# Antibody design against a tetratricopeptide repeat protein

Target, a tetratricopeptide repeat protein from Alphaproteobacteria: MSKIAGCHKVILAIILATTLGWTAEARADQTDPRLDQLFFQLQDVDEPRQARAIEQLIWGVWLESKSPTLELLMGRVGNAMGQQKFGEALELLHSVVAIAPNYAEGWNKRATVYFLLGQYEDSVADVERTLDLEPRHFGALSGLGLIYMRLRKEAAALDAFERALIVNPHLGQAKAAVKRLRPAVKGKNI

Starting Fv and first working design, numbered sequentially along each chain: VH: QVQLVQSGAEVKKPGASVKVSCKASGYTFTRYIMHWVRQAPGQGLEWMGNIGRNASLKNYAEKFKNRVTMTRDTSISTAYMELSRLRSDDTAVYYCARLKNSKGENYWGQGTLVTVSS VL: DIVMTQSPLSLPVTPGEPASISCRSSQNLDNEKLEPGLEWYLQKPGQSPQLLIYKVSKRASGVPDRFSGSGSGTDFTLKISRVEAEDVGVYYCFQSYLVPNTFGQGTKVEIK

Predicted complex (target, then binder):
């Protein structure tokens, strides 16, 4: 089965397919050019169901990678998180970000796990990494708002939720948070 | 009644800049994106770019990316397109447009002729 | 960039007869969760463009039912079942699937 000649043909086909895939499919993760149109579509629509469909497409693109290894690791992360095995998810995510430091969703998932574990400082650091790679990441911005609410930092929380709504005006949780927080924060300043 | 009213025609020399305004009325300005489209004399329509509800999201066609700036002023419901380093082949009618809303309604400005001549 | 190619570029018509305009995209415009961003515009002489069809096949408000759109993937068609004199102008297909959004070259429809 794995003869030397077979290995060379498989290696060459993999290299050629990878090269052609990269030139024909620069379409994965936060660098995918489809996101530019999707974010404008998100701003164009009014209907909640259409907005949710666009959000699902954006999340799908953010989760995509060109790496079978990342795909496997992220699948195991999802399984561990679904079983509330957050320690296991965290160890897997250490590997994800080490292997793919330019993969924004890896950092966002690790920020999420840190938040669920109550490790808020580490969560904020990973959110900042996510936003360096994808400034439009409304999941990370909403998560940052939640972290600051846990930390009782109402002005920072309001800022984070408002930034989330700038890129995605359909976030019901963020809208509700802004409605509660704005009077408390702006009233203190008057 | 939705209206998009553009600034008047302009004559410019090569190397100058032009800033076209588009004043919107009859709808909630901050809930809609704006597109800019131009048409050279005797030519087809050319998409230049768009700007999001709050100006933080902008897309420019590659041809214009280094010369165009799209802005909006929500206090006066006005969108702007500025094109710098003008060339004679920038002579065109420039349109603002609120393309495609939830009911398949579209609204275009009346167009602004920009003439670039040396 | 997605190139939109229209055919024919010039279409002389006889009033009362059907007309058909083809638009081909250089990339597949299908999206299972979203309708294709494929639109048809008419620019009558001396006027700003106006939307006829959006989402491939939906007529814009006030557009007569003699206009219909169809297609999928890379191939799209605008049909006028019975051409009237007021239908004269330049017809453009437009894609909003990817940035930059792009127009076809236009099809000039005129009365023979």

All structures and binding effects described here are computed, not measured.

## VH Lys100→Asp

In CDR-H3, Lys100 grazes the target's Asp44. What does reversing its charge do?

Prediction: The swap destabilizes the complex. The mutant has no reliable pose, but repulsion from Asp44 is a plausible cause.

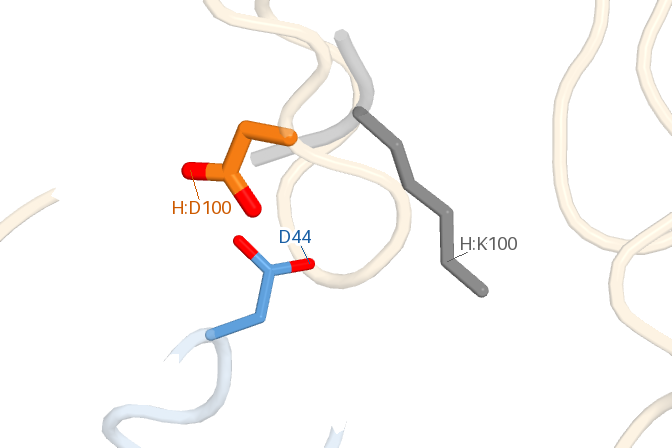
VH Lys100→Asp near target Asp44, with the old side chain gray, the new one orange and target residues blue. Throughout, dashed lines are the polar contacts of just the one model drawn; the text goes by what most predictions agree on, which may be fewer bonds.

## VH Ser56→Tyr

Ser56 in CDR-H2 only brushes the target's Ile166. How does a large aromatic residue compare?

Prediction: Binding is much stronger, and this mutant becomes the working design. Tyrosine packs against target Ile166 and Val167, probably covering hydrophobic surface that serine can hardly reach. Elsewhere, VH Asn101 gains a backbone hydrogen bond to target Asp44, and VH Ser102 meets target Val45.

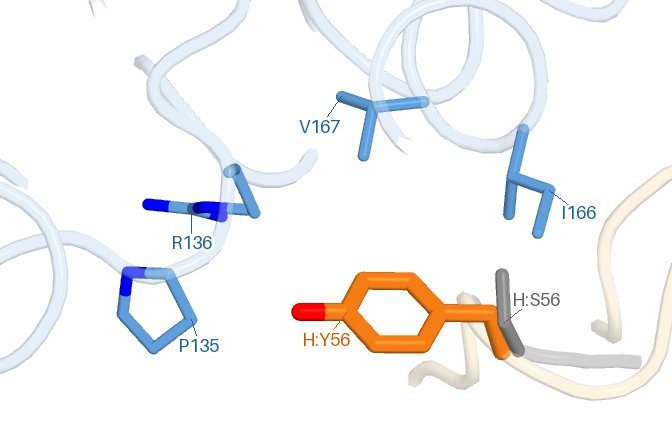
VH Ser56→Tyr beside target Ile166 and Val167.

## VL Lys33→Leu

Lys33 in CDR-L1 rests against the target's Leu57. What happens with an uncharged, branched side chain?

Prediction: Binding weakens. Leucine keeps that contact and adds one with target Arg34, so the contacts do not explain the loss.

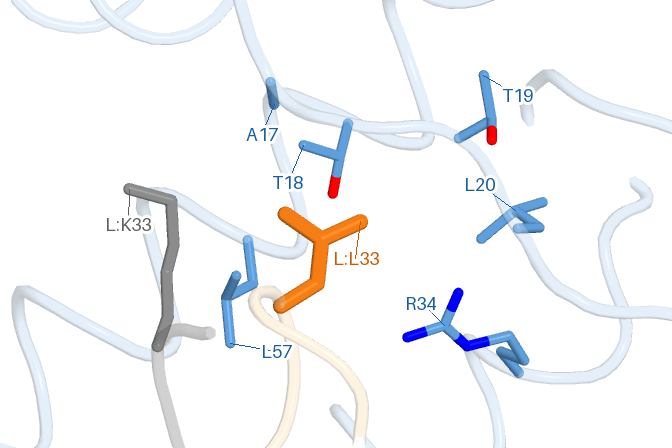
VL Lys33→Leu with target Arg34 and Leu57, the old binder laid onto the new pose.

## VH Arg53→Trp

Arg53 in CDR-H2 forms a salt bridge with target Asp46, hydrogen-bonds to the backbones of Gln43 and Val45, and packs against Gln43 and Pro169. How does tryptophan fare here?

Prediction: The complex is greatly destabilized. Tryptophan retains the packing and a hydrogen bond from its own backbone to Gln43, but loses arginine's side-chain bonds. VH Arg31 also loses its salt bridge to Asp46. Packing apparently cannot replace this polar network.

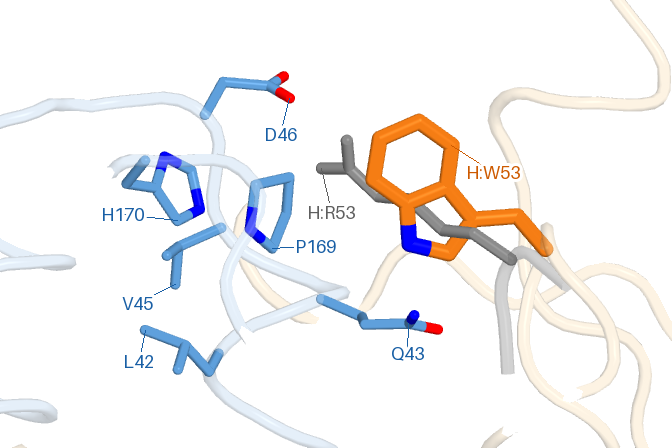
VH Arg53→Trp among target Gln43, Val45, Asp46 and Pro169.

## VH Leu57→Val

In CDR-H2, Leu57 lies against target Phe39, Phe40, Gln43 and Arg136. What follows from shortening it?

Prediction: Binding is weaker. Valine keeps only Gln43 and seems too short to reach the phenylalanines. VH Tyr56 also loses target Val167, and VH Ser102 loses its hydrogen bonds to target Asp44.

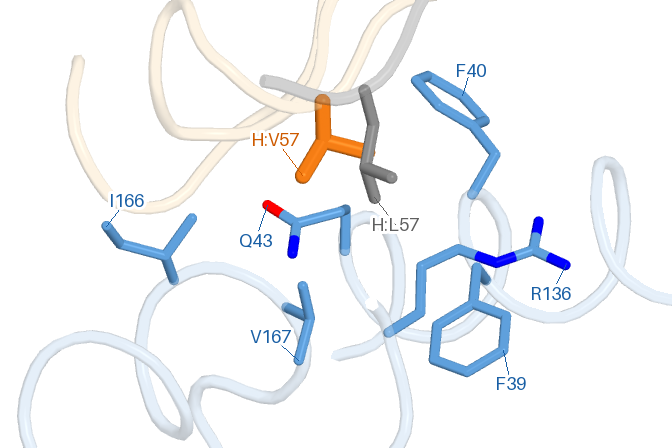
VH Leu57→Val near target Phe39, Phe40, Gln43 and Arg136.

## VH Arg53→Tyr / VL Asn31→Ser

VH Arg53 bonds to target Gln43, Val45 and Asp46, while VL Asn31 in CDR-L1 skims target Leu57. What is the effect of changing both?

Prediction: Binding is far weaker, and no dependable pose emerges. Losing arginine's charge is a likely cause, as with tryptophan, although the VL swap may contribute.

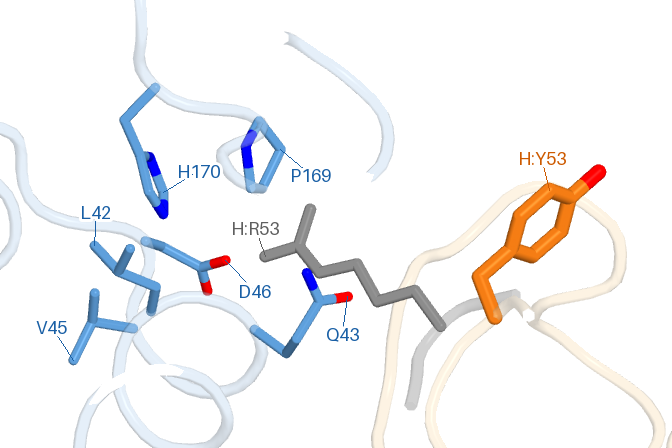
VH Arg53→Tyr near target Gln43, Val45 and Asp46, the mutant laid onto the earlier design's pose.

## VH Tyr56→Gly

Tyr56 covers target Ile166 and Val167. What if this CDR-H2 position has no side chain?

Prediction: The swap destabilizes the complex. Glycine makes only glancing contact with Ile166, and VH Asn54 loses its hydrogen bond to that residue's backbone. A side chain with some reach probably helps seat the loop.

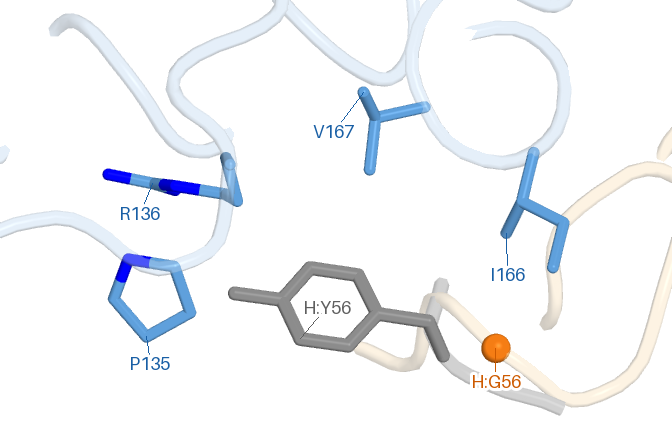
VH Tyr56→Gly beside target Ile166 and Val167.

## VH Asn54→Asp / VL Val99→Thr

VH Asn54 in CDR-H2 hydrogen-bonds to the backbone of target Ile166, and VL Val99 in CDR-L3 packs against target Asp36 and Gln37. How do replacements of similar shape perform?

Prediction: The pair sharply destabilizes the complex. Threonine trades packing for a hydrogen bond to Gln37, while aspartate touches Ile166 without bonding. VH Arg53 loses its bonds to target Val45 and Asp46. The neighboring negative charge may divert it, but neither swap is tested alone.

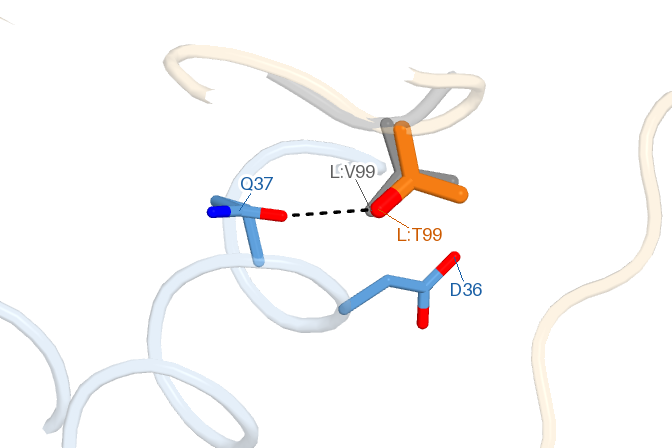
VL Val99→Thr beside target Asp36 and Gln37.

## VH Ser102→Thr

Ser102 in CDR-H3 hydrogen-bonds to target Asp44 through both backbone and side chain, and packs against Val45. What does an extra methyl group do?

Prediction: Binding becomes weaker. Threonine merely brushes target Asp44 and Gln50, and VH Asn101 loses its backbone bond to Asp44. The branch may keep the loop from approaching closely.

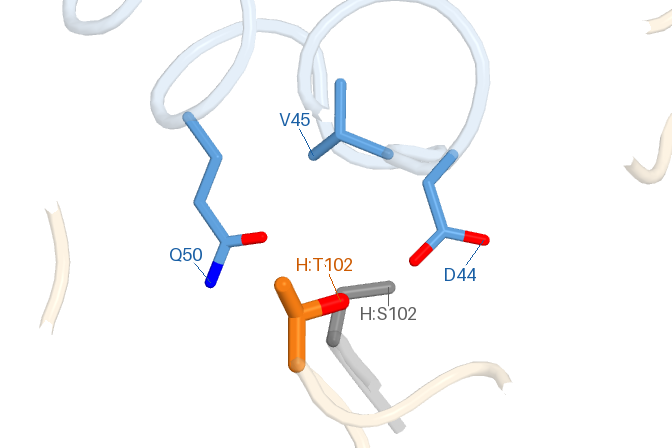
VH Ser102→Thr near target Asp44, Val45 and Gln50.

## VH Gly52→Lys / VH Asn101→Ser

Gly52 in CDR-H2 lightly contacts target Phe40 and Gln43, and the backbone of Asn101 in CDR-H3 bonds to target Asp44. What comes of enlarging one and shrinking the other?

Prediction: Binding is much weaker, with no trustworthy pose. Lysine may crowd a space that suits glycine, though the two effects cannot be separated.

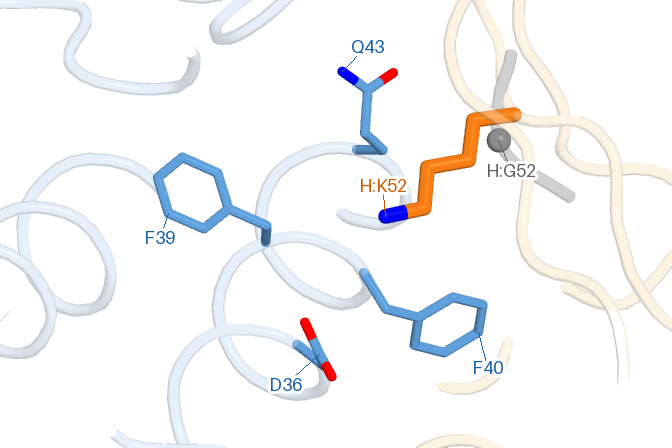
VH Gly52→Lys near target Phe40 and Gln43.

## VH Asn101→His

Asn101 in CDR-H3 holds target Asp44 through its backbone. How does histidine change things?

Prediction: The swap stabilizes the complex and joins the working design. Histidine keeps the backbone bond and also packs against Asp44, an added contact that probably explains the gain.

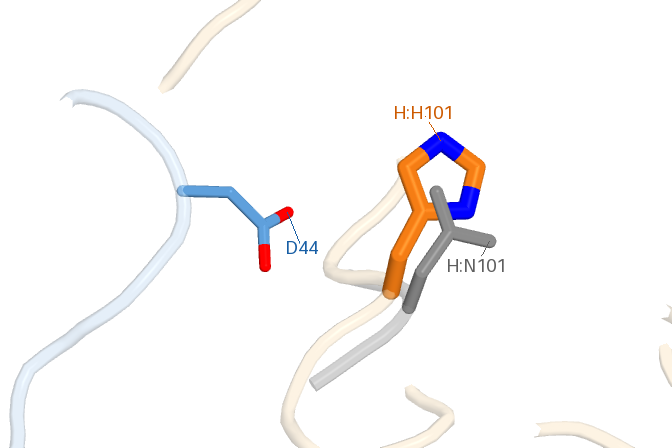
VH Asn101→His beside target Asp44.

## VH Asn54→Ile

In the current working design, Asn54 of CDR-H2 packs against target Ile166. What happens when a hydrophobic residue takes its place?

Prediction: Binding is weaker, although isoleucine packs against the same residue. The contacts give no clear reason, but isoleucine cannot offer the side-chain hydrogen bond that asparagine makes in earlier models.

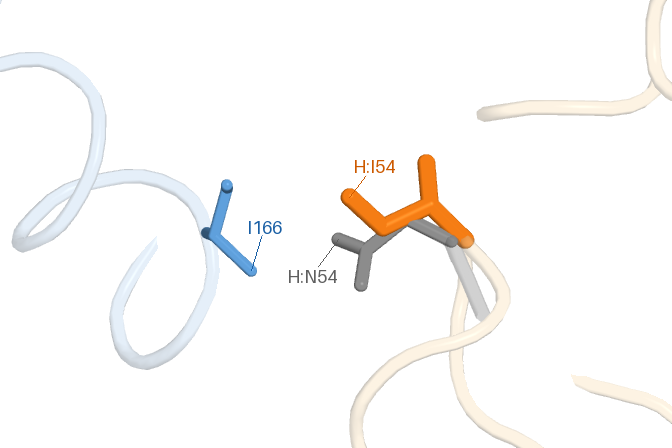
VH Asn54→Ile beside target Ile166.

## VH Leu57→Ile / VL Leu34→His

VH Leu57 in CDR-H2 contacts target Phe40, Gln43, Arg136 and Val167. VL Leu34 in CDR-L1 contacts target Ile54 and Leu57. How does the double swap compare?

Prediction: Binding is about the same, and the working design stays as it is. Isoleucine exchanges Arg136 for target Phe39. Histidine gives up Ile54 but packs against and hydrogen-bonds to target Gln41. Both swaps may be tolerated, or their effects may cancel.

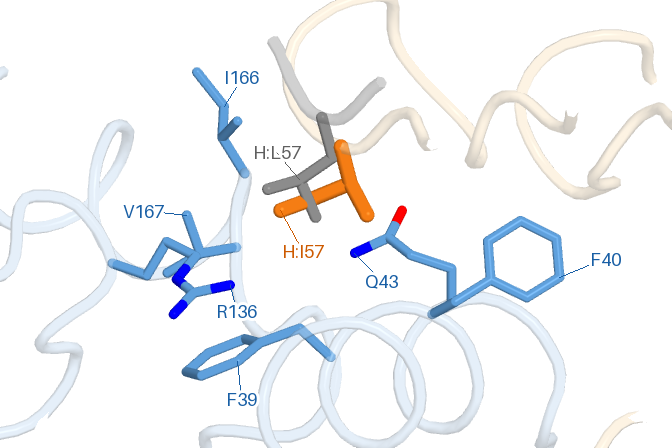
VH Leu57→Ile among target Phe39, Phe40, Gln43, Arg136 and Val167.

## VH Tyr56→Gln

The ring of Tyr56 in CDR-H2 lies on target Ile166 and Val167. What does a flexible polar side chain do there?

Prediction: Stability hardly changes, and tyrosine is retained. Glutamine loses Val167 but still packs against Ile166. Since serine and glycine both fare worse than tyrosine, reaching Ile166 seems to matter more than having a ring.

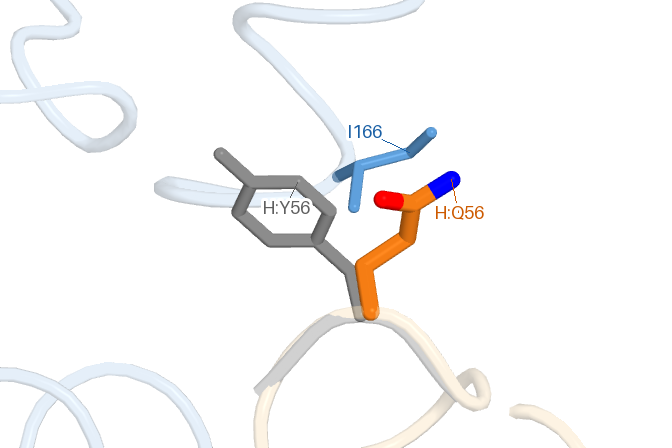
VH Tyr56→Gln with target Ile166, the old binder laid onto the new pose.

## VL Ser96→Thr / VL Val99→Ala

In CDR-L3, the backbone of Ser96 bonds to target Gln37, and Val99 packs against target Asp36 and Gln37. What results from adding bulk at one position and trimming the other?

Prediction: Binding is stronger, and both swaps enter the working design. Threonine keeps the backbone bond, while alanine only grazes Asp36 and Gln37. These contacts do not account for the gain, and neither swap can be credited alone.

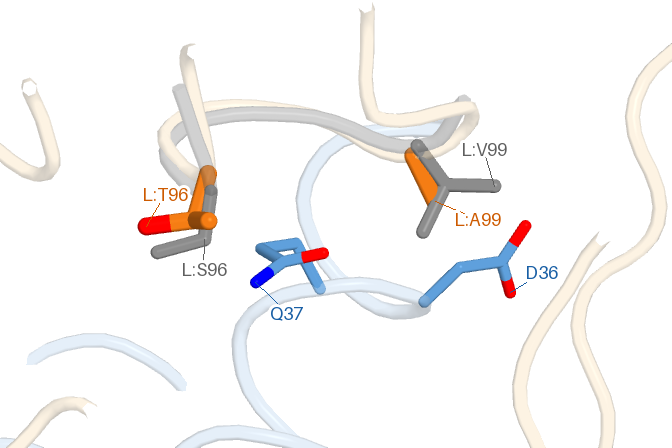
VL Ser96→Thr / VL Val99→Ala beside target Asp36 and Gln37.

## VH Ser56→Tyr / VH Asn101→His / VL Ser96→Thr / VL Val99→Ala

The best design overall carries these swaps. It has a confidently modelled interface and much stronger predicted binding than the starting Fv.

Final sequences: VH: QVQLVQSGAEVKKPGASVKVSCKASGYTFTRYIMHWVRQAPGQGLEWMGNIGRNAYLKNYAEKFKNRVTMTRDTSISTAYMELSRLRSDDTAVYYCARLKHSKGENYWGQGTLVTVSS VL: DIVMTQSPLSLPVTPGEPASISCRSSQNLDNEKLEPGLEWYLQKPGQSPQLLIYKVSKRASGVPDRFSGSGSGTDFTLKISRVEAEDVGVYYCFQTYLAPNTFGQGTKVEIK

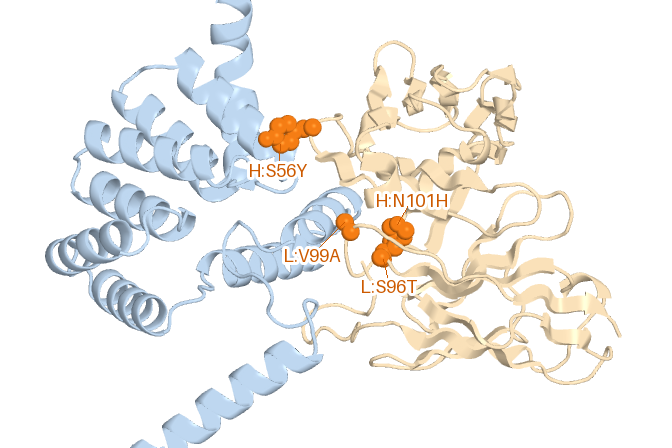
The final complex, with the target pale blue, the binder pale orange and side chains that differ from the start as orange spheres.

## What this target wants from a binder

The predictions favor positive charge and hydrogen bonds around the target's Asp44–Asp46 loop. In the final model, VH Arg31, Arg53, Lys100 and Lys103 all form salt bridges with Asp46, while VH His101 and the small Ser102 hold Asp44.

Nearby, they favor side chains long enough to cover hydrophobic surface: leucine, or possibly isoleucine, at VH 57 against target Phe40, and tyrosine or glutamine at VH 56 against target Ile166, with VH Asn54 alongside. VH Ile33, Asn50 and Asn59 also pack against Phe40. VL Lys33 and Leu34 cover target Leu57, and CDR-L3, with Thr96 and Ala99 together, sits at target Gln37.

They disfavor aspartate at VH 100, aromatics at VH 53, very small residues at VH 56, valine at VH 57, threonine at VH 102, isoleucine at VH 54 and leucine at VL 33. Lysine at VH 52 and aspartate at VH 54 are also suspect, though each appears only in a double mutant.